# A nanobody against a secretion activating protein

The surface our nanobody covers is made of several helices and their neighbouring loops, with aromatic side chains lying among charged and polar ones. It belongs to a secretion activating protein from Oscillatoriales.

Here is the target: MTQSDENFQIALKFTLKWEGGVGHPEDLGGVVNYGITQATYDTYLKNKGQGSKSVRQITQPEVEEVYYTMYWLPSKADLMVLPLAVVQFDTAVNFSVPGSIEFLQETLGGLTVDGRFGPKSQGVLEQNNNLETAQRYCQGRIDYRYQRVKTNPSQQIFLEGWLRRDRDLLGYVTQLGGGQAPVIDPPKPPNTPKPPNTETPKDSEIMDKLQQAIALLQEVAQSLKQKD

And here is the starting nanobody: EVQLVESGGGVVQPGGSLRLSCAASGFTVSDHKHSWVRQAPGKGPEWVSSIKWEPSYALYADSVKGRFTISRDNSKNTLYLQMNSLRPEDTALYYCAKEPHHRLGEGYSSQGTLVTVSS

Predicted structure:
């Protein structure tokens, strides 16, 4: 097993938590076709030269191979250090492979944002393949969610759910980059008060930006209600 | 044309139950991730529950876990939210939603149905 294979398993565990959950023994009996549609499975089977099968019959090795061949490798997450690979892979699954490359190019800077990973993108990645890039990337996802709502206010009902995933991702990769294994404790329920003195400067900055964005959205919503 | 049409809202006493329905047209519910979102008076939208493709693995906000059940009937192209053991704090406008799948897609929501929990 290569380092990239180990990184893939770590990234997959995070992403499957959000795509349908793996490791919820009290909720489910195991992984069953998480995040993989019949259309995606049909493509996978065709690429392997196999006949049609119901996605309900998908096996765990097939789930892993679909994610590896259709998301991990095409998104170039295999070229990245663990924190950045986790972000890139999750973004590929959540926003498409081309979308993940666009987010990467925007985050790296100095690149045409075209969703096509070429030699220029690879060169800039090699100089910025680090935790800080992973954290800026997560902030880019957060900023994008707010921009979607600003451009189309009807999307506001999705914002909380989007931010929950983006913040979980930011926290997770920050832990990975801190040189410690992720904390094993079960996920805490939503609405748990934030511990008073464990916040990092970046977490505080993100919360401040969130509060500012919420206030701005409320102003926009109020203004729209006042117009005829 | 994508449409989500809700029904089943109303007034119920604390401890009571309601089942919300969300009939979809213009797309196949089993091809998309769906959510129920609620908005209580004076608050922003709050995610309640989500359901994914086949098979239905569901996620719940801690505030409703054990009391609410999201489900889907693919043959009727309809989503459901079974709400049991209702509390006054569950009073809200409830939306069903088709979540966007990737960066370029738009999500869609119903106009909402009011659930009022009071004696």
């Amino acid at each position: 097993m290569t380092q990239s294979d180990e990184n893939f398993q770590i990234a997959l565990k995070f992403t499957l938590k959000w795509e349908g959950g793996v490791g919820h023994p009290e909720d489910l009996g195991g992984v069953v076709n998480y995040g993989i549609t019949q259309a995606t499975y049909d493509t996978y089977l065709k690429n392997k030269g196999q006949g049609s099968k119901s996605v309900r019959q998908i096996t765990q090795p097939e789930v892993e191979e679909v994610y590896y061949t259709m998301y991990w490798l095409p998104s170039k997450a295999d070229l990245m250090v663990l924190p950045l690979a986790v972000v890139q892979f999750d973004t590929a699954v959540n926003f498409s492979v081309p979308g993940s490359i666009e987010f990467l190019q925007e985050t790296l800077g100095g690149l045409t944002v075209d969703g096509r990973f070429g030699p220029k993108s690879q060169g800039v990645l090699e100089q910025n393949n680090n935790l800080e890039t992973a954290q800026r990337y997560c902030q880019g996802r957060i900023d994008y969610r707010y921009q979607r709502v600003k451009t189309n206010p009807s999307q506001q009902i999705f914002l909380e759910g989007w931010l929950r995933r983006d913040r979980d991702l930011l926290g997770y990769v920050t832990q990975l980059g801190g040189g410690q294994a992720p904390v094993i404790d079960p996920p805490k329920p939503p609405n748990t008060p934030k511990p008073p003195n464990t916040e990092t400067p970046k977490d505080s900055e993100i919360m401040d930006k969130l509060q500012q964005a919420i206030a701005l959205l409320q102003e926009v919503a109020q203004s729209l209600k006042q117009k005829d | 044309e994508v449409q989500l049409v809700e029904s089943g809202g109303g007034v119920v006493q604390p401890g009571g139950s309601l089942r919300l329905s969300c009939a979809a047209s213009g797309f196949t519910v089993s091809d998309h991730k769906h959510s129920w979102v609620r908005q209580a008076p004076g608050k922003g939208p709050e995610w309640v529950s989500s359901i994914k493709w086949e098979p239905s693995y569901a996620l719940y906000a801690d505030s409703v876990k054990g009391r609410f059940t999201i489900s889907r009937d693919n043959s009727k192209n309809t989503l459901y939210l079974q709400m049991n053991s209702l509390r006054p704090e569950d009073t809200a406008l409830y939306y069903c939603a088709k979540e966007p799948h990737h960066r370029l897609g738009e999500g869609y929501s119903s106009q909402g149905t009011l659930v009022t929990v009071s004696s």

Every structure and every change in binding here is computed, not measured at the bench. Residues are numbered sequentially along each chain, without an antibody scheme.

The binder's CDR2 loop lies by target Glu19, Asn33 and Arg56, while its CDR3 reaches from target Phe95 across to Gln155, Phe158 and Trp162. We compare each design with the reference, meaning the best design so far.

## CDR3 beside target Gln155 and Phe158

Once Tyr108Asn is in the binder's sequence, predicted affinity is about unchanged. The tyrosine only grazes target Phe158, and so does the asparagine, although the binder settles a little differently. The ring seems to contribute little, and the starting design remains our reference.

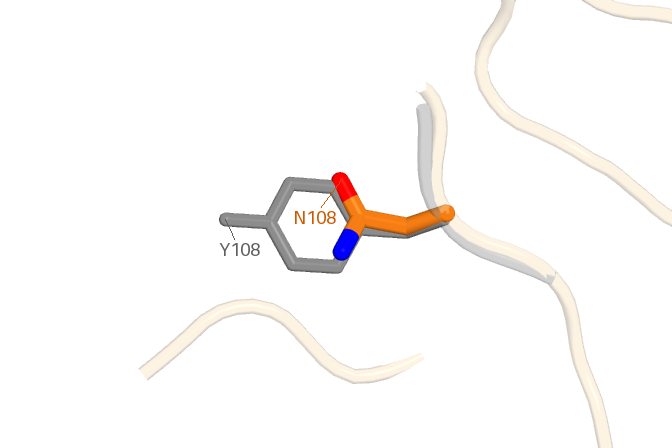
Tyr108Asn, with the old binder laid onto the new pose, the old side chain gray and the new one orange; target residues, blue in these close-ups, are too distant to appear. The close-ups each come from a single predicted structure, whose polar contacts are dashed; some don't hold up in repeat predictions, and the text doesn't count them.

Next door, Gly107Lys greatly weakens predicted binding. The glycine's backbone hydrogen-bonds to target Gln155, whereas the lysine variant cannot be placed reliably on the target. A long, charged side chain may be hard to accommodate where the backbone comes so close.

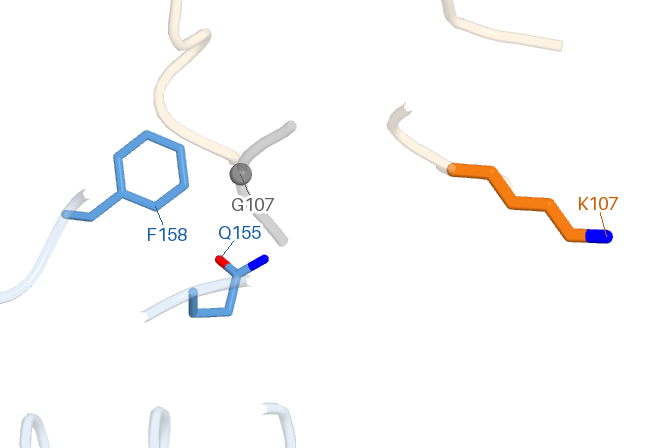
Gly107Lys laid onto the earlier pose, beside target Gln155 and Phe158.

With Gly107Ala, the binder is predicted to be far looser than the reference. Alanine adds only a methyl group, yet the pose that held the bond to target Gln155 gives way to an uncertain one. In this reference, the loop apparently has little room to adjust.

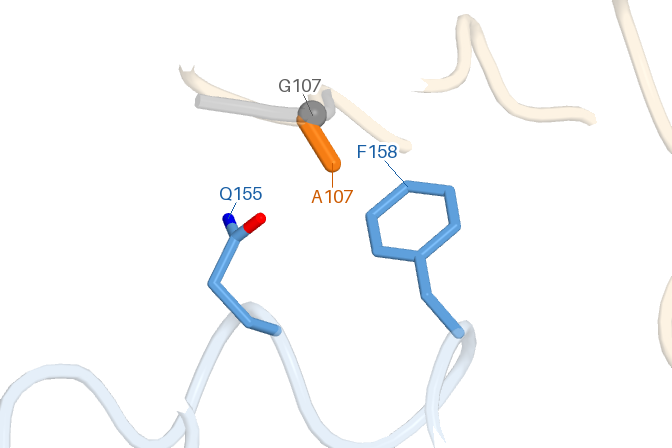
Gly107Ala laid onto the earlier pose, with target Gln155 and Phe158.

Bearing Pro100Leu, the binder is expected to bind less strongly. Proline rests against target Phe158 and Trp162; with leucine, no dependable arrangement emerges. Both are nonpolar, so what matters may be proline's compact ring or its restraint on the backbone.

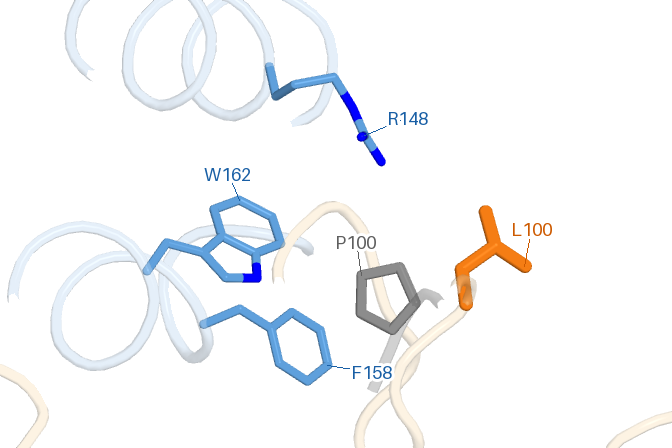
Pro100Leu laid onto the earlier pose, near target Arg148, Phe158 and Trp162.

The Gly107Tyr variant is predicted to bind much worse. You might imagine a ring pairing with target Phe158, but the binder's placement becomes doubtful, and with it the backbone bond to Gln155. Bulk is a plausible cause.

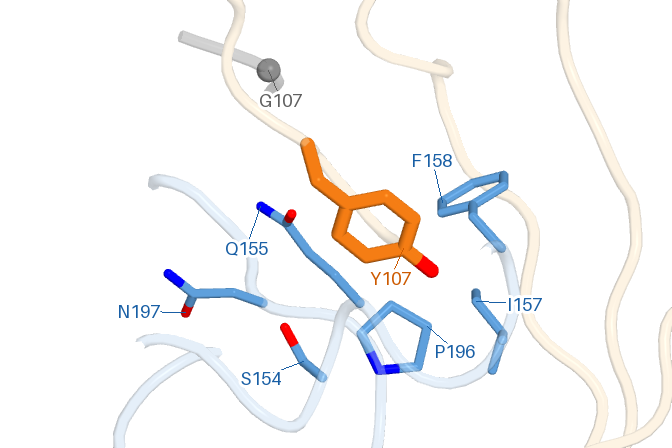
Gly107Tyr among target residues including Gln155, Ile157 and Phe158.

## The two flanks of the interface

On the CDR2 side, once Leu59Tyr is in place, computed affinity is lower. The leucine has no consistent contact with the target, and the tyrosine variant has no trustworthy pose, so the contacts leave this result unexplained.

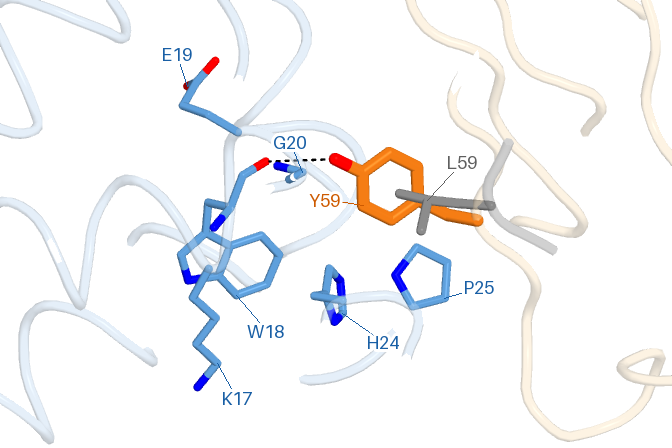
Leu59Tyr near target Lys17, Trp18, Glu19, Gly20, His24 and Pro25.

Back on the CDR3 side, Gly107Leu sharply weakens modelled binding. Where glycine held its backbone against target Gln155, leucine yields no convincing complex. Charged, small, aromatic and branched replacements all suggest that this reference depends on glycine's size or flexibility. We carry none of the edits so far forward.

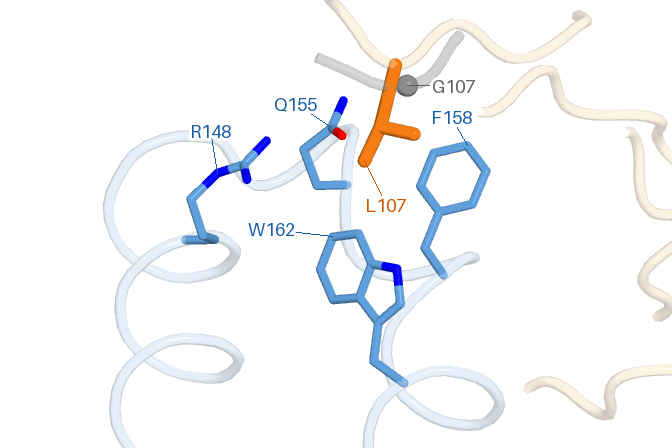
Gly107Leu laid onto the earlier pose, with target Arg148, Gln155, Phe158 and Trp162.

## CDR2 and the middle of CDR3

With Trp53Gly, the prediction is a tighter binder than the reference. Tryptophan lies against target Gly35 and Thr37, while glycine merely brushes Asn33 and Gly35. The binder shifts: its Glu54 now presses against target Arg56 and its Leu59 meets target Trp18, though its Lys52 loses a hydrogen bond to the backbone of target Glu19.

The large ring may have been keeping its neighbours from a better fit, which would mean that a residue can touch the target and still be a burden. This design becomes the reference.

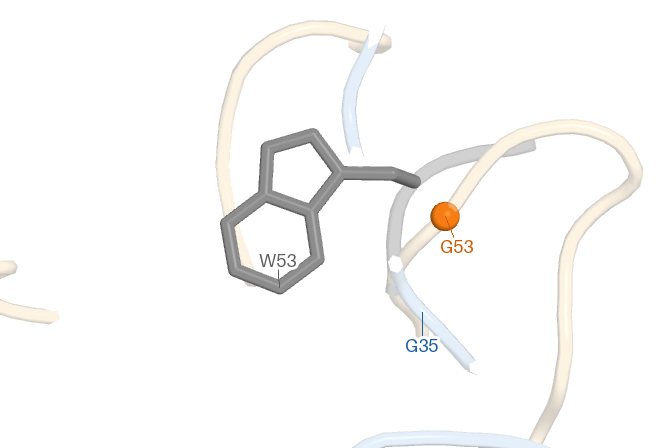
Trp53Gly beside target Gly35, with the old binder laid onto the new pose.

Bearing His101Ser as well, the binder is predicted to bind more strongly. Histidine makes only glancing contact with target Asn94, and serine has no lasting partner. The pose moves, and binder Arg103 loses a backbone hydrogen bond to target Arg148. These contacts do not explain the gain, though a smaller residue might let the loop settle more easily. We keep the serine.

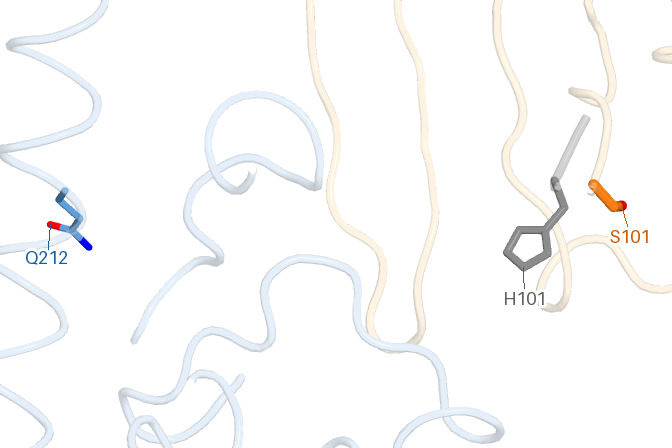
His101Ser, shown with target Gln212.

The Ser56Gly variant binds better in the prediction. Neither residue holds a steady contact with the target, but the binder again changes position. Glycine allows backbone angles that serine disfavors, so it may ease the CDR2 turn after Pro55. The reference now carries Gly53, Gly56 and Ser101.

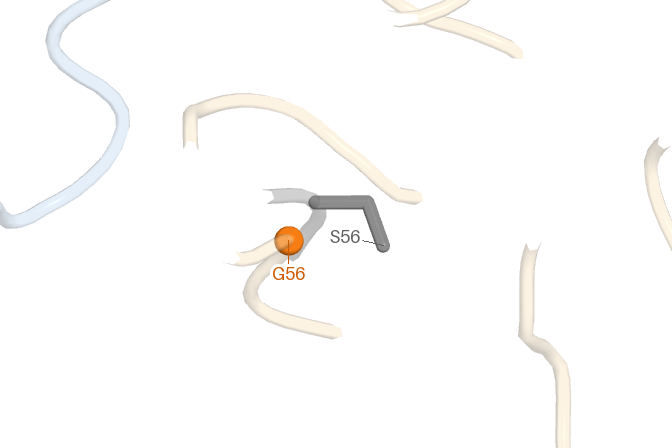
Ser56Gly, with no target residue near enough to be drawn.

## CDR3 along target Tyr144, Phe158 and Trp162

Once Gly107Ala is in this updated sequence, predicted affinity is about the same. Alanine keeps the backbone bond to target Gln155 and nestles against Phe158 and Trp162. As the pose adjusts, binder Val37 and Ser109 gain contact with target Phe158, while binder Glu99 loses it.

Remember how costly this edit is in the starting design. The intervening edits together seem to let the binder accommodate a methyl group. Still, it brings no clear gain, so glycine stays.

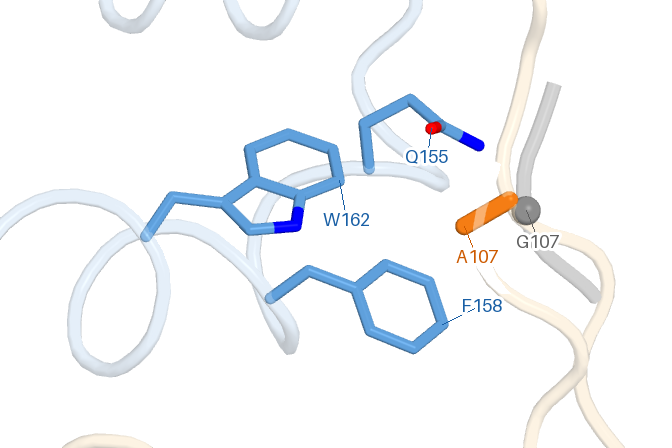
Gly107Ala with target Gln155, Phe158 and Trp162.

Glu99Phe greatly weakens predicted binding. Glutamate leans on target Phe158 and hydrogen-bonds to Trp162, whose ring NH is a natural donor for a carboxylate. Phenylalanine keeps the Phe158 contact but cannot make that bond, and binder Trp47 loses touch with target Gly161. This aromatic patch appears to need a polar partner, and we keep the glutamate.

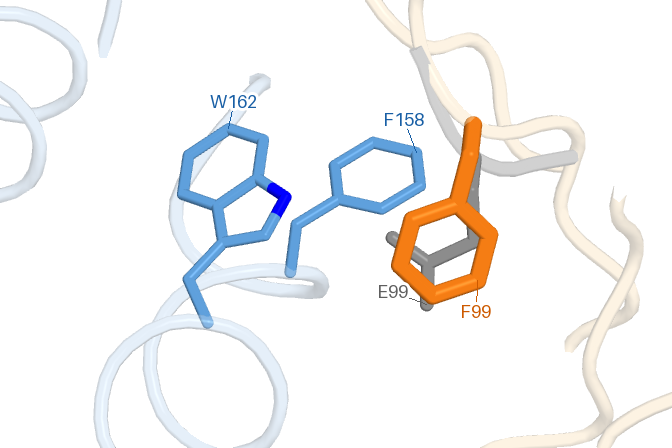
Glu99Phe beside target Phe158 and Trp162.

With Leu104Gly, the binder is expected to be tighter than the reference. Leucine only skims target Tyr144, Gln211 and Ile214, whereas glycine makes a backbone hydrogen bond to Tyr144. Removing a poorly packed side chain probably lets the main chain approach the tyrosine. This edit joins the reference.

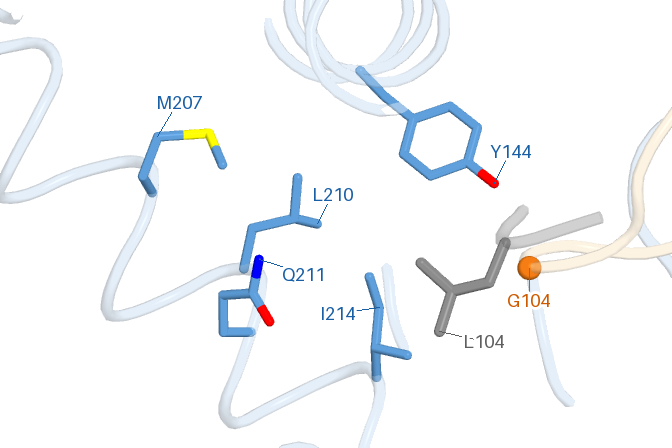
Leu104Gly with target residues including Tyr144, Gln211 and Ile214.

Bearing Glu99Tyr, the binder is predicted to bind less strongly. Tyrosine contacts both target Phe158 and Trp162, but glutamate's hydrogen bond to Trp162 is gone, and binder Trp47 again parts from target Gly161. Both aromatic replacements thus share the same losses, which ring packing apparently cannot repay. The reference stands.

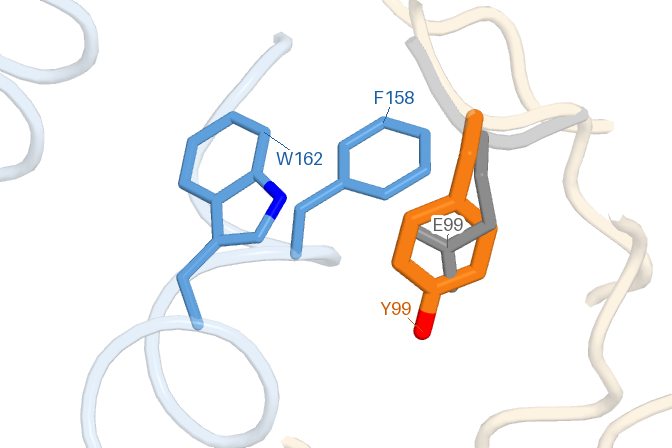
Glu99Tyr by target Phe158 and Trp162, with the old binder laid onto the new pose.

## The whole interface

The best design of the series combines Trp53Gly, Ser56Gly, His101Ser and Leu104Gly. It is predicted to bind far better than the start, and its interface is modelled with confidence.

Here is its sequence: EVQLVESGGGVVQPGGSLRLSCAASGFTVSDHKHSWVRQAPGKGPEWVSSIKGEPGYALYADSVKGRFTISRDNSKNTLYLQMNSLRPEDTALYYCAKEPSHRGGEGYSSQGTLVTVSS

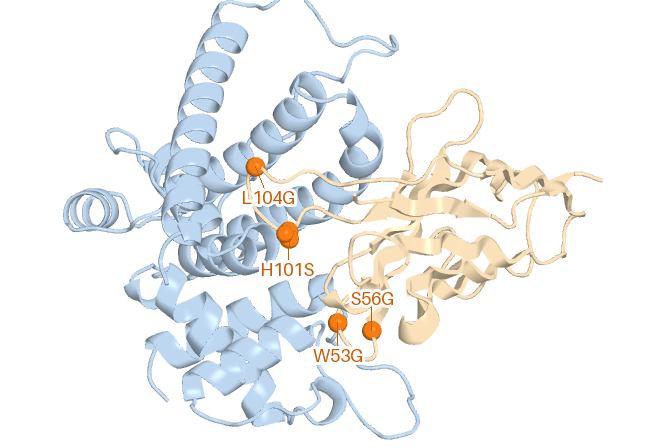
The final complex, with the target pale blue, the binder pale orange and the side chains that differ from the start as orange spheres.

So what does this target want? Around its Ile157, Phe158 and Trp162, the predictions favor compact packing from binder Val37, Pro45, Ala97, Pro100 and Ser109, plus a hydrogen-bond acceptor at Glu99. Nearby, binder Gly104 and Gly107 offer their backbones to target Tyr144 and Gln155.

The modelled interface also rests on residues these designs never vary. Binder Arg103 pairs its charge with target Glu102 and Glu106, binder Lys52 with target Glu19, and binder Glu54 with target Arg56. The aromatic rings of binder Trp47 and Tyr57 cover target Arg164 and the loop around Val32, respectively.

The predictions favor small residues at binder positions 53, 56, 101 and 104, and glycine is the safest choice at 107, where tolerance of alanine depends on the rest of the sequence. They argue against aromatic rings at 99 and, at least in the starting design, against tyrosine at 59, leucine at 100 and anything bulky at 107.